# Reading a nanobody's grip on a PIN-like protein

## The two sequences

Our target is a DUF5615 family PIN-like protein from the Terrabacteria group, and the sequence shown may be only one domain of it: MRLLLDEHYSPAIARQLREHGHDVIALVERPELVAMADDRLLEIMALEGRALLTENAVDFLPLAHQAALEGRSHAGILFSSARRMPRSAGTIGLFVHALAVFLAEHPEDDACHDQTHWLRPR

Our binder is a nanobody, a single antibody domain that reaches its target mostly through loops. This is the starting design: EVQLQASGGGLVQPGGSLRLSCAASGITVSDYTMSWYRQAPGKQREVVATITIDDNTGYQDSVEGRFTISRDMAKNTVYLQMNSLKPEDTAVYFCNARPYRRSSPQYWGQGTQVTVSS

This is the structural model for those sequences.
């Protein structure tokens, strides 16, 4: 599967996952998308076939539910918990490992199509 | 009331440097994703540089390696250091603050003109 990390994840996570052969980008590496509204970002990611990783379940879960009600698709949404998986310079390896395991478990381009998942520490 | 005051523009020769400042009031710059945008005559406004709440930085390809975005928490100010300036960098530059929640309103500063001319 293809993945986008939202702007709050270090681009070093994306770079290390790419070094391991995964198609992962960080939103800050696409700064033209940083200002996009959540629903627009999700729509663009659907067109690119790219799932989104975010901590923002508050805003994105309602968007996923609304898309389902309206018959619209998304390429998948992954959530991480700030409590269980804090974001810092010291946790880049935690995210790289957890995401590498998740991506290996979901290799198909559409593996997370219209689904939501919680990323777990591994 | 939120205000973003951009300054530091001017006329500079190719290869020169400028430092833009965005002084904020009514918000704390560390609580927002702060960005610099630019708009050249007849072109769409485009993002130049971004620094997120988590200090992640991103740059437009054409400025990466030449421009640096940073924050000074004591002055509640965001900077854009622009080195190795080129004529194509000529534009009005705008400061932007976007809250953590994308559904909340963004704030825009007034523009400051940067002109790179030999």
């Amino acid at each position: 599967m293809r993945l986008l990390l939202d702007e709050h994840y270090s681009p070093a996570i994306a770079r290390q996952l790419r070094e391991h052969g995964h198609d992962v980008i960080a939103l800050v590496e696409r700064p033209e998308l940083v200002a996009m509204a959540d629903d627009r970002l999700l729509e663009i990611m659907a067109l690119e076939g790219r799932a989104l990783l975010t901590e923002n379940a508050v805003d994105f879960l309602p968007l996923a539910h609304q898309a389902a009600l309206e018959g619209r698709s998304h390429a998948g949404i992954l959530f991480s918990s700030a409590r269980r998986m804090p974001r810092s310079a010291g946790t880049i390896g935690l995210f790289v490992h957890a995401l590498a395991v998740f991506l290996a478990e979901h290799p198909e381009d559409d593996a997370c199509h219209d689904q939501t998942h919680w990323l777990r520490p591994r | 009331e939120v205000q973003l005051q951009a300054s530091g523009g001017g006329l500079v020769q190719p290869g020169g440097s400028l430092r833009l400042s965005c002084a904020a009031s009514g918000i704390t710059v560390s609580d927002y994703t702060m960005s610099w945008y630019r708009q050249a005559p007849g072109k769409q406004r485009e993002v130049v540089a971004t620094i997120t709440i988590d200090d992640n930085t991103g740059y437009q390809d054409s400025v990466e390696g030449r421009f640096t975005i940073s924050r000074d928490m004591a002055k509640n100010t965001v900077y854009l250091q622009m080195n190795s300036l080129k004529p194509e960098d000529t534009a009005v530059y705008f400061c932007n603050a976007r809250p953590y929640r994308r559904s909340s309103p963004q704030y825009w500063g007034q523009g400051t003109q940067v002109t790179v001319s030999s």

Residues are numbered straight along each chain, so the nanobody numbers don't follow an antibody scheme. Everything below, structures and outcomes alike, comes from computation; nothing here has been measured in a laboratory.

## The site

What does the nanobody face? One part of the site is the target's loop E7, H8, Y9 and S10, running into P11. Beside it lie V28 and P31, then the stretch from L33 to D39, which begins greasy and ends in two acids, D38 and D39. Further along the chain come E55, N56, V58, D59 and L63, and R87 adds a lone positive charge.

Two binder loops do most of the work. In the second loop, T52, I53, D54 and N56 meet the target's E7 to Y9 region. In the third, R98 and R102 form salt bridges with acids, and Y100 rests against H8. V47, from the framework, leans on P31 and E32.

We change the binder and ask what the prediction says. The baseline is the best design so far. A variant replaces it only if it is predicted to bind better; otherwise the baseline stays as it was.

## The second loop

Is the binder predicted to be a worse binder after G58→N than the baseline is? Yes, far worse. G58 sits near the end of the second loop, and in the baseline it makes only slight contact with the target's V28. With N58, the model finds no placement it can trust, so there are no new contacts to read. Glycine has no side chain, and a plausible inference is that this spot has little room for one.

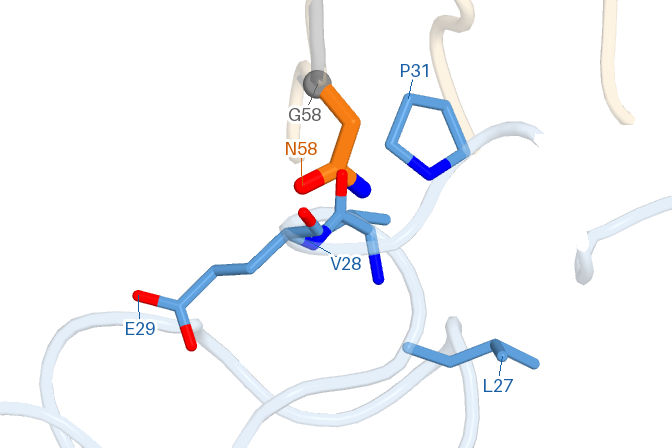
G58→N in close-up, laid onto the earlier design's pose, with the old side chain in gray, the new one in orange and the target's L27, V28, E29 and P31 in blue. Dashes in these pictures mark polar contacts in a single prediction; the text follows the consensus of the predictions, so the two can differ.

Tell me plainly: does T57→A help or harm the predicted binding? Neither, really. T57 is next door to G58, and it too only grazes the target's V28. A57 grazes V28 and P11. Threonine's hydroxyl had no listed bond to the target, so trimming it away probably costs little.

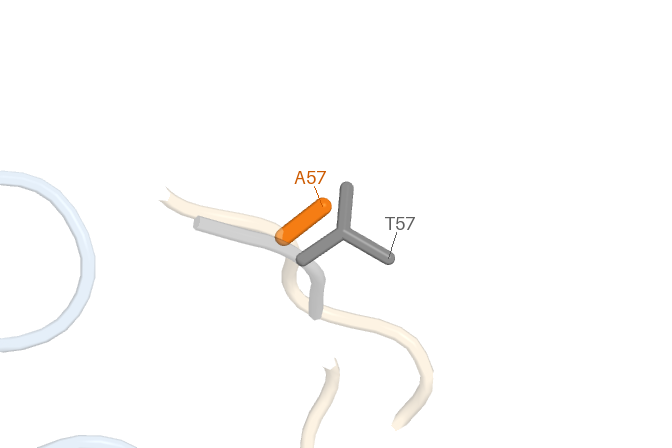
T57→A in close-up, with no target residue close enough to be drawn.

Tighter or looser predicted binding after N56→R? Looser, and by a wide margin. The binder's N56 is one of the busiest residues in the second loop: its side chain hydrogen-bonds to the backbone of the target's E7, H8 and Y9, and it also rests against P11 and V28. With R56 the model reaches no dependable pose. Arginine can hydrogen-bond too, but it is much longer and carries a charge, so it probably doesn't fit where the compact amide did.

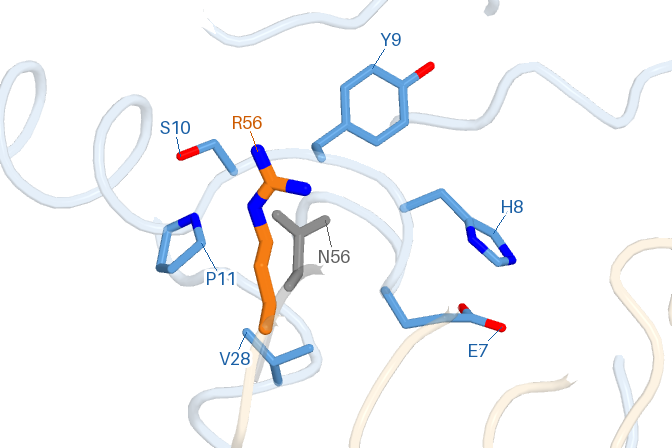
N56→R in close-up, with the target's E7, H8, Y9, S10, P11 and V28.

Would D54→N leave the binder binding the target any differently from the baseline? No, the prediction is essentially unchanged. D54 lies near the tip of the second loop, where it hydrogen-bonds to the target's H8, lies against it, and forms a salt bridge with R87. N54 is nearly the same size but neutral. It keeps both contacts with H8 and loses the salt bridge, which suggests that the charge pairing adds little here.

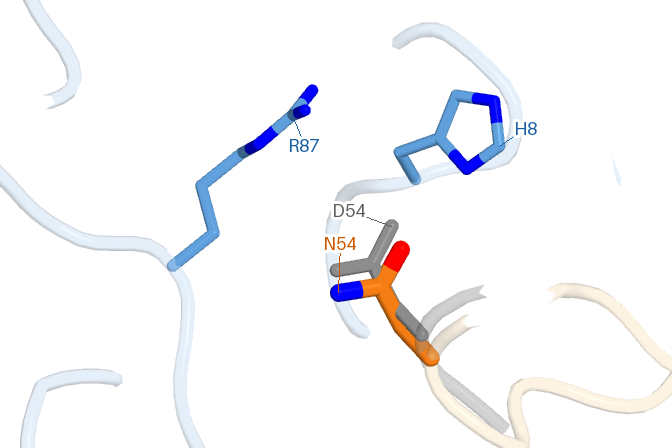
D54→N in close-up, with the target's H8 and R87.

## Position 98, in the third loop

Evaluate R98→K against the baseline: how does it affect binding? It probably outperforms it. R98 stands early in the third loop, in a salt bridge with the target's E7, with side-chain hydrogen bonds to the backbone of V34 and contact with V34 and A35. K98 keeps the salt bridge and the bond to V34, adds one to the backbone of M36, and still touches A35.

The neighbors shift too. The binder's R102 gives up E7 and the backbone of V34 and M36, and now pairs with D39, while its own backbone bonds to D59. Y100 gains a hydrogen bond to the backbone of the target's N56. Perhaps the slimmer lysine keeps the needed positive charge while crowding R102 less, though the contacts can't prove it. K98 joins the baseline.

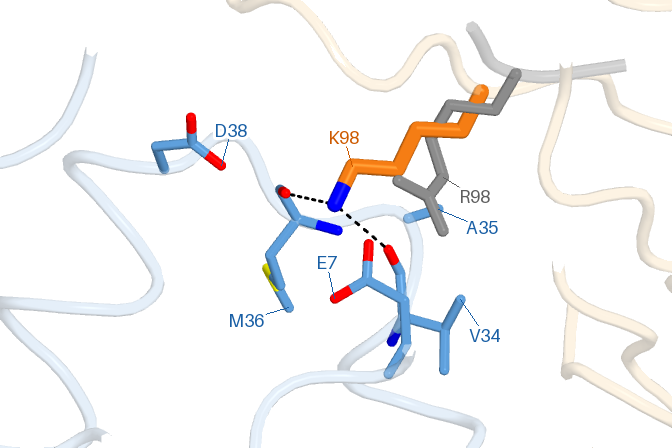
R98→K in close-up, with the target's E7, V34, A35, M36 and D38.

## The second loop, from its end to its tip

How is predicted binding affected by G58→V? Very negatively. This is the glycine that only grazes the target's V28. Asparagine was polar and valine is greasy, yet again the model can't settle on a pose. What the two share is a side chain where glycine has none, so size looks like a better explanation than polarity.

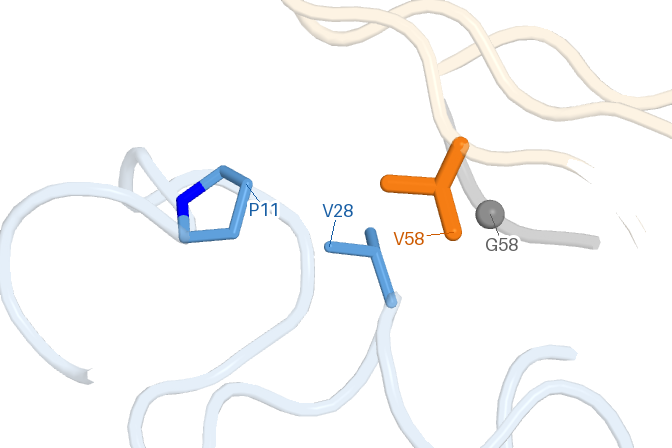
G58→V in close-up, with the target's P11 and V28.

Is the binder predicted to be a worse binder after Y59→V? Yes, it binds worse than the baseline. Y59 follows that glycine and lightly touches the target's V28 and P31. V59 reaches only P31, while R102, over in the third loop, picks up contact with D38. Valine is much smaller than tyrosine, so lost reach is a reasonable guess, but such slight contacts explain the result only weakly.

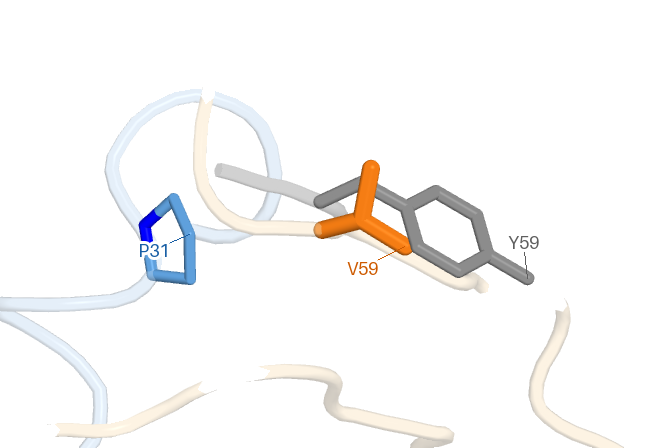
Y59→V in close-up, with the target's P31.

Does I53→S help or harm, put plainly? It helps, according to the prediction. I53 is at the tip of the second loop, resting against the target's H8. S53 makes only light contact there. Elsewhere, T52 loses its hydrogen bond to the backbone of E7, and K98 loses its bond to the backbone of M36.

So contacts are lost and the prediction improves; the contact list does not explain it. Serine is smaller and more polar than isoleucine, which may suit a spot beside a histidine, but that is a guess. S53 joins K98 in the baseline.

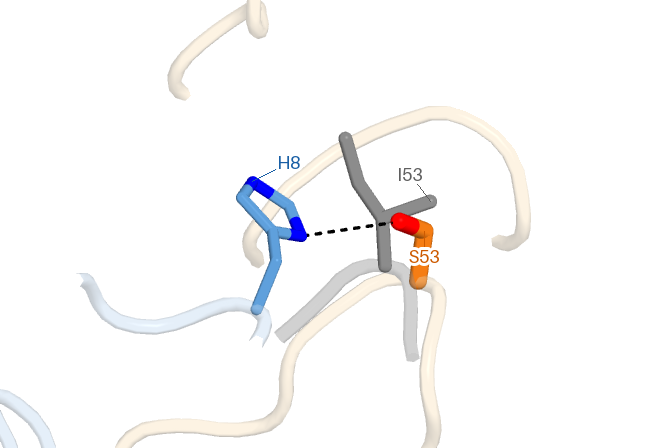
I53→S in close-up, with the target's H8.

## The third loop and the acidic patch

Tighter or looser predicted binding after R102→F? Looser. In the baseline, R102 forms a salt bridge with the target's D39 and lies against D59 and L63, while its backbone bonds to D59. F102 keeps the backbone bond and rests against A37, D38, D39 and D59, but the salt bridge is gone, and neighboring R101 loses contact with V58. A bulky aromatic ring among three acids is probably a poor match, even though it touches plenty.

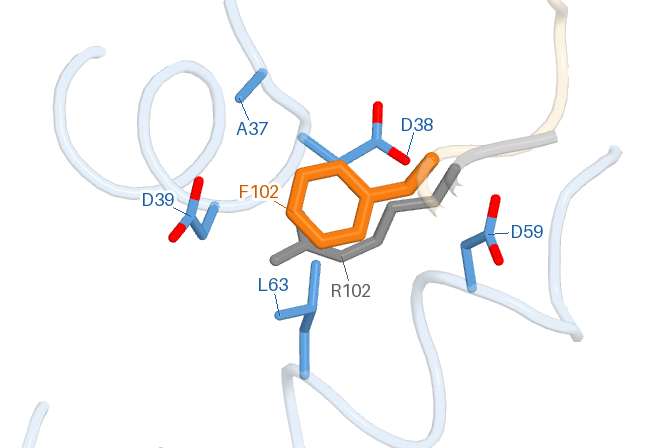
R102→F in close-up, with the target's A37, D38, D39, D59 and L63.

Would K98→V leave the binder binding any differently from the baseline? Yes, more weakly, by the prediction. K98 holds the salt bridge with the target's E7 and lies against V34 and A35. V98 only grazes A35. Further along the loop, Y100 loses its hydrogen bond to the backbone of the target's N56, and R101 loses its contacts with N56 and V58. Valine has neither the charge to answer E7 nor lysine's length, which probably accounts for much of the loss.

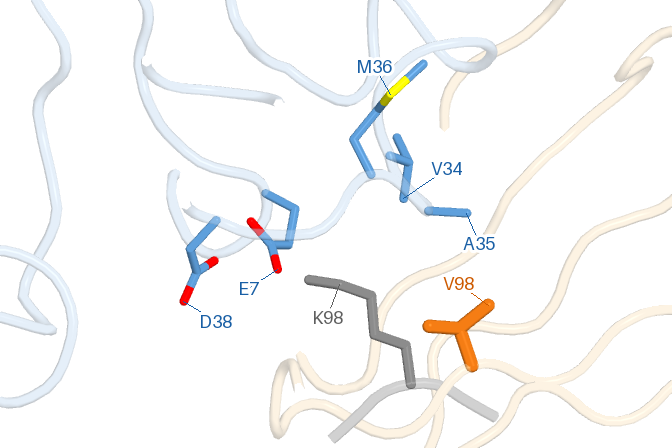
K98→V in close-up, with the target's E7, V34, A35, M36 and D38.

## Between the two loops

Evaluate N56→S, back in the second loop. It probably underperforms the baseline, and severely. The binder's N56 still holds the backbone of the target's E7, H8 and Y9 and rests against P11 and V28. For S56 the model offers no reliable pose. Arginine was too large a change; serine is polar but short, and likely can't span the same set of bonds. Both results fit a place suited to asparagine's size and amide.

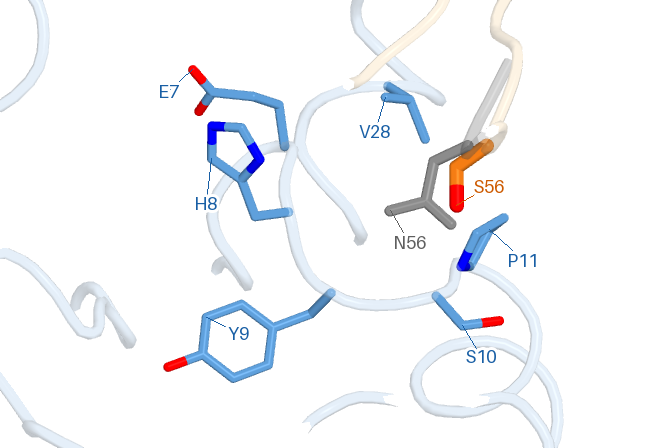
N56→S in close-up, laid onto the earlier design's pose, with the target's E7, H8, Y9, S10, P11 and V28.

How is predicted binding affected by R102→M? It isn't, really. M102 loses the salt bridge with the target's D39, just as phenylalanine did, but keeps the backbone bond to D59 and lies against D38 and D59. K98 and Y100 each gain a hydrogen bond, to the backbone of M36 and E55 respectively. So the missing charge alone can't explain phenylalanine's poorer showing. Methionine is slender and flexible, and that may be the difference.

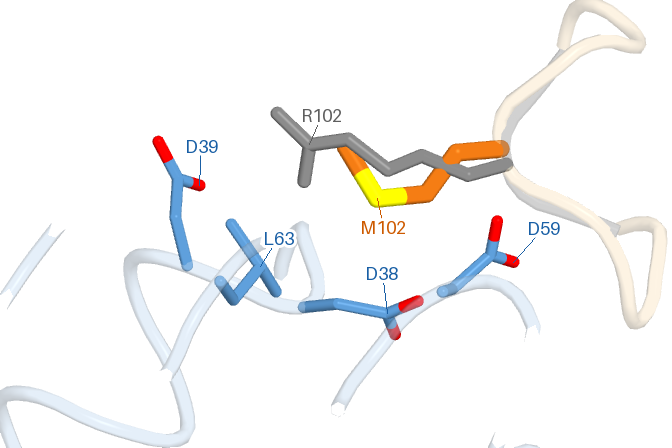
R102→M in close-up, with the target's D38, D39, D59 and L63.

Is the binder predicted to be a worse binder after Y59→R? No, it binds about the same. R59 lightly touches the target's V28 and P31, as Y59 does. K98 gains a hydrogen bond to the backbone of M36, and R102 loses its salt bridge with D39. Tyrosine and arginine are both long, and valine is not, so reach seems to matter more here than an aromatic ring.

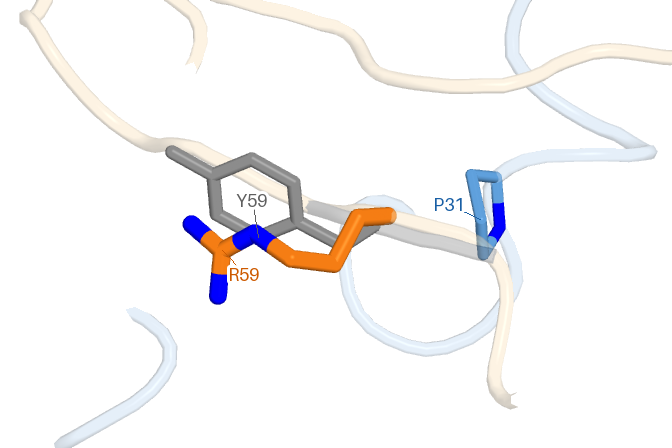
Y59→R in close-up, with the target's P31.

Plainly, does Y100→W help or harm? Neither, as far as the prediction can tell. Y100, in the middle of the third loop, lies against the target's H8 and N56 and bonds to N56 through both its backbone and its side chain. W100 keeps the backbone bond and the contact with N56, but loses H8 and the side-chain bond. R102 gains contact with D38, and R101 loses its bond to N56. One large aromatic residue seems able to stand in for another.

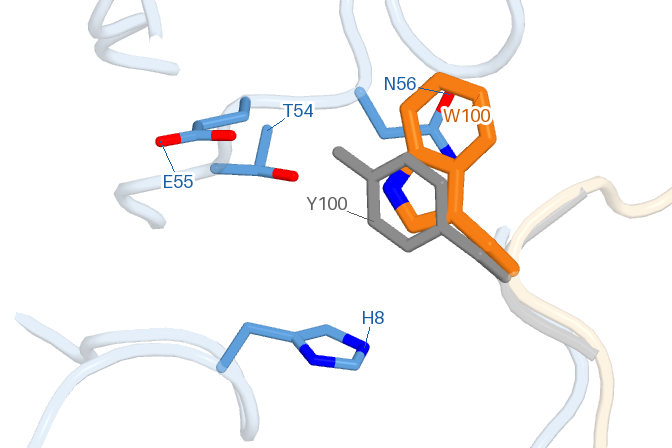
Y100→W in close-up, with the target's H8, T54, E55 and N56.

Tighter or looser predicted binding after K98→Y? Much looser. The lysine's salt bridge with the target's E7 and its contact with V34 and A35 are what is at stake, and with Y98 the model has no pose worth trusting. Tyrosine is large and can hydrogen-bond, but it lacks the positive charge, as valine did. That shared lack is the likeliest reason, with bulk perhaps adding to it.

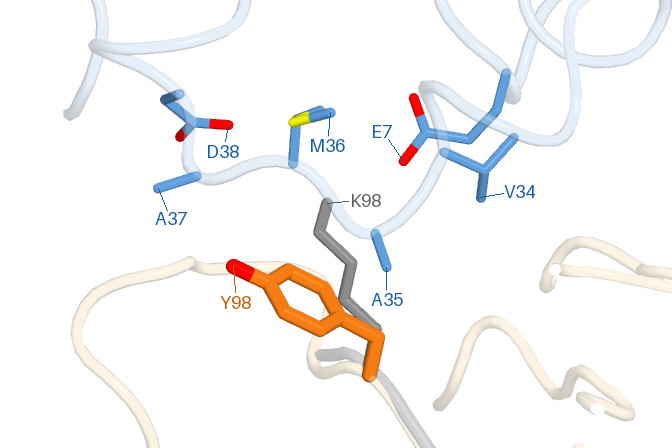
K98→Y in close-up, laid onto the earlier design's pose, with the target's E7, V34, A35, M36, A37 and D38.

## The third loop, from its far end inward

Would Q106→W leave the binder binding the target any differently from the baseline? Yes, more strongly, says the prediction. Q106, toward the end of the third loop, makes one side-chain hydrogen bond to the backbone of the target's A35. W106 gives that up and spreads over A35, M36 and A37.

Around it, Y37 reaches A35, T50 reaches V34, and K98 bonds to the backbone of M36 while losing its contact with V34 and A35. V47 lets go of E32. The likely reason is simple: a broad, greasy ring suits a largely greasy stretch. W106 joins K98 and S53 in the baseline.

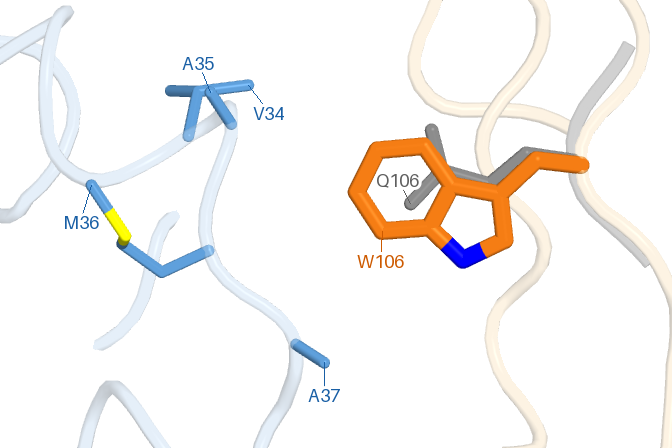
Q106→W in close-up, with the target's V34, A35, M36 and A37.

Evaluate R101→S against this baseline. It probably matches it. R101 hydrogen-bonds to the target's N56 and lies against V58. S101 has neither contact and only brushes D59. The prediction hardly moves, so those arginine contacts are probably worth little in this design.

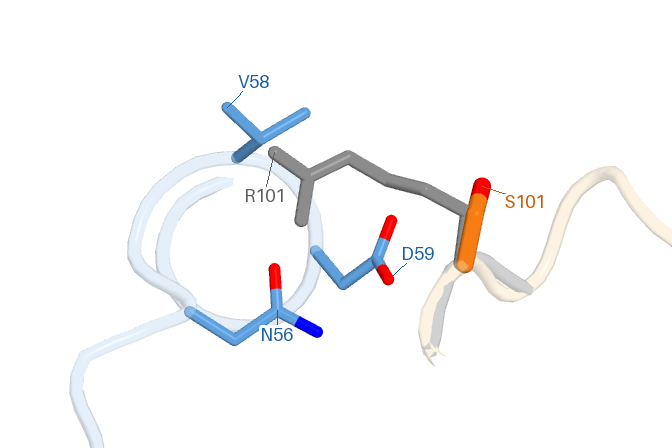
R101→S in close-up, with the target's N56, V58 and D59.

How is predicted binding affected by K98→L? Very negatively. In this baseline, K98 hydrogen-bonds to the backbone of the target's V34 and M36. Leucine can do neither, and the model is left without a credible pose. Valine, tyrosine and leucine differ in size and shape, but none has a positive charge, and all three fall short of lysine.

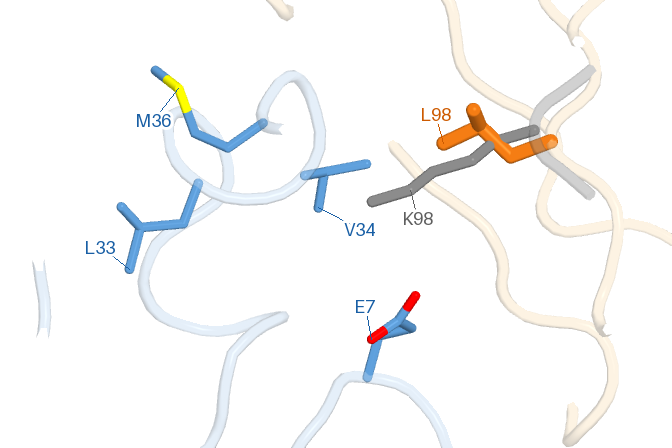
K98→L in close-up, laid onto the earlier design's pose, with the target's E7, L33, V34 and M36.

## The whole design

Which design stands at the end? The one carrying R98→K/I53→S/Q106→W, which is predicted to bind far better than the start: EVQLQASGGGLVQPGGSLRLSCAASGITVSDYTMSWYRQAPGKQREVVATITSDDNTGYQDSVEGRFTISRDMAKNTVYLQMNSLKPEDTAVYFCNAKPYRRSSPWYWGQGTQVTVSS

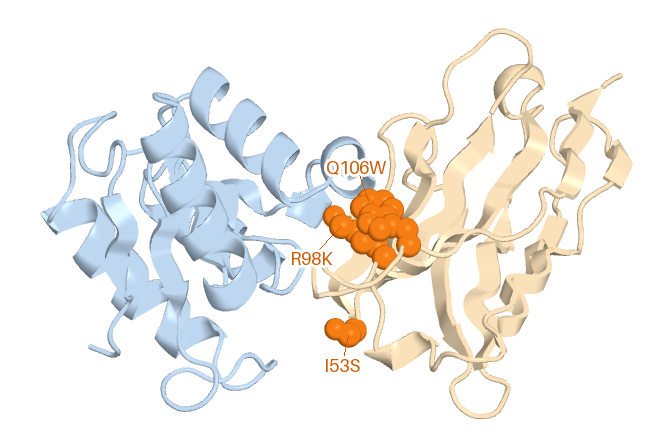
The whole final complex, with the target in pale blue, the binder in pale orange and the side chains that differ from the start as orange spheres.

Its modelled interface is a confident one, though whether it binds in reality is unknown.

## What this target wants from a binder

Which positions carry the interface? In the second loop, the predictions favor asparagine at 56, where its side chain holds the backbone of the target's E7, H8 and Y9; a longer, charged residue and a shorter polar one both fail badly. They favor leaving glycine at 58, since both larger residues tried there are ruinous. At 59 they favor reach, from tyrosine or arginine, over a small valine. At 53, serine is preferred to isoleucine, for reasons the contacts don't show.

In the third loop, position 98 wants a positive charge, and lysine more than arginine; uncharged residues there do poorly or very poorly. Position 106 rewards a broad aromatic residue against A35, M36 and A37, at least in place of glutamine.

Where is there freedom? T57→A, D54→N, R101→S and Y100→W each leave the prediction about where it was, though each was tried alone, so nothing says they could be combined safely. At 102, arginine and methionine do equally well and phenylalanine does worse, so a salt bridge to the acids appears optional, while a bulky ring is best avoided.

The broader lesson is that counting contacts is not enough. F102 touches four target residues and is predicted to be worse; S53 touches less than isoleucine and is predicted to be better. The predictions favor matching each side chain's size, charge and polarity to the part of the target it meets.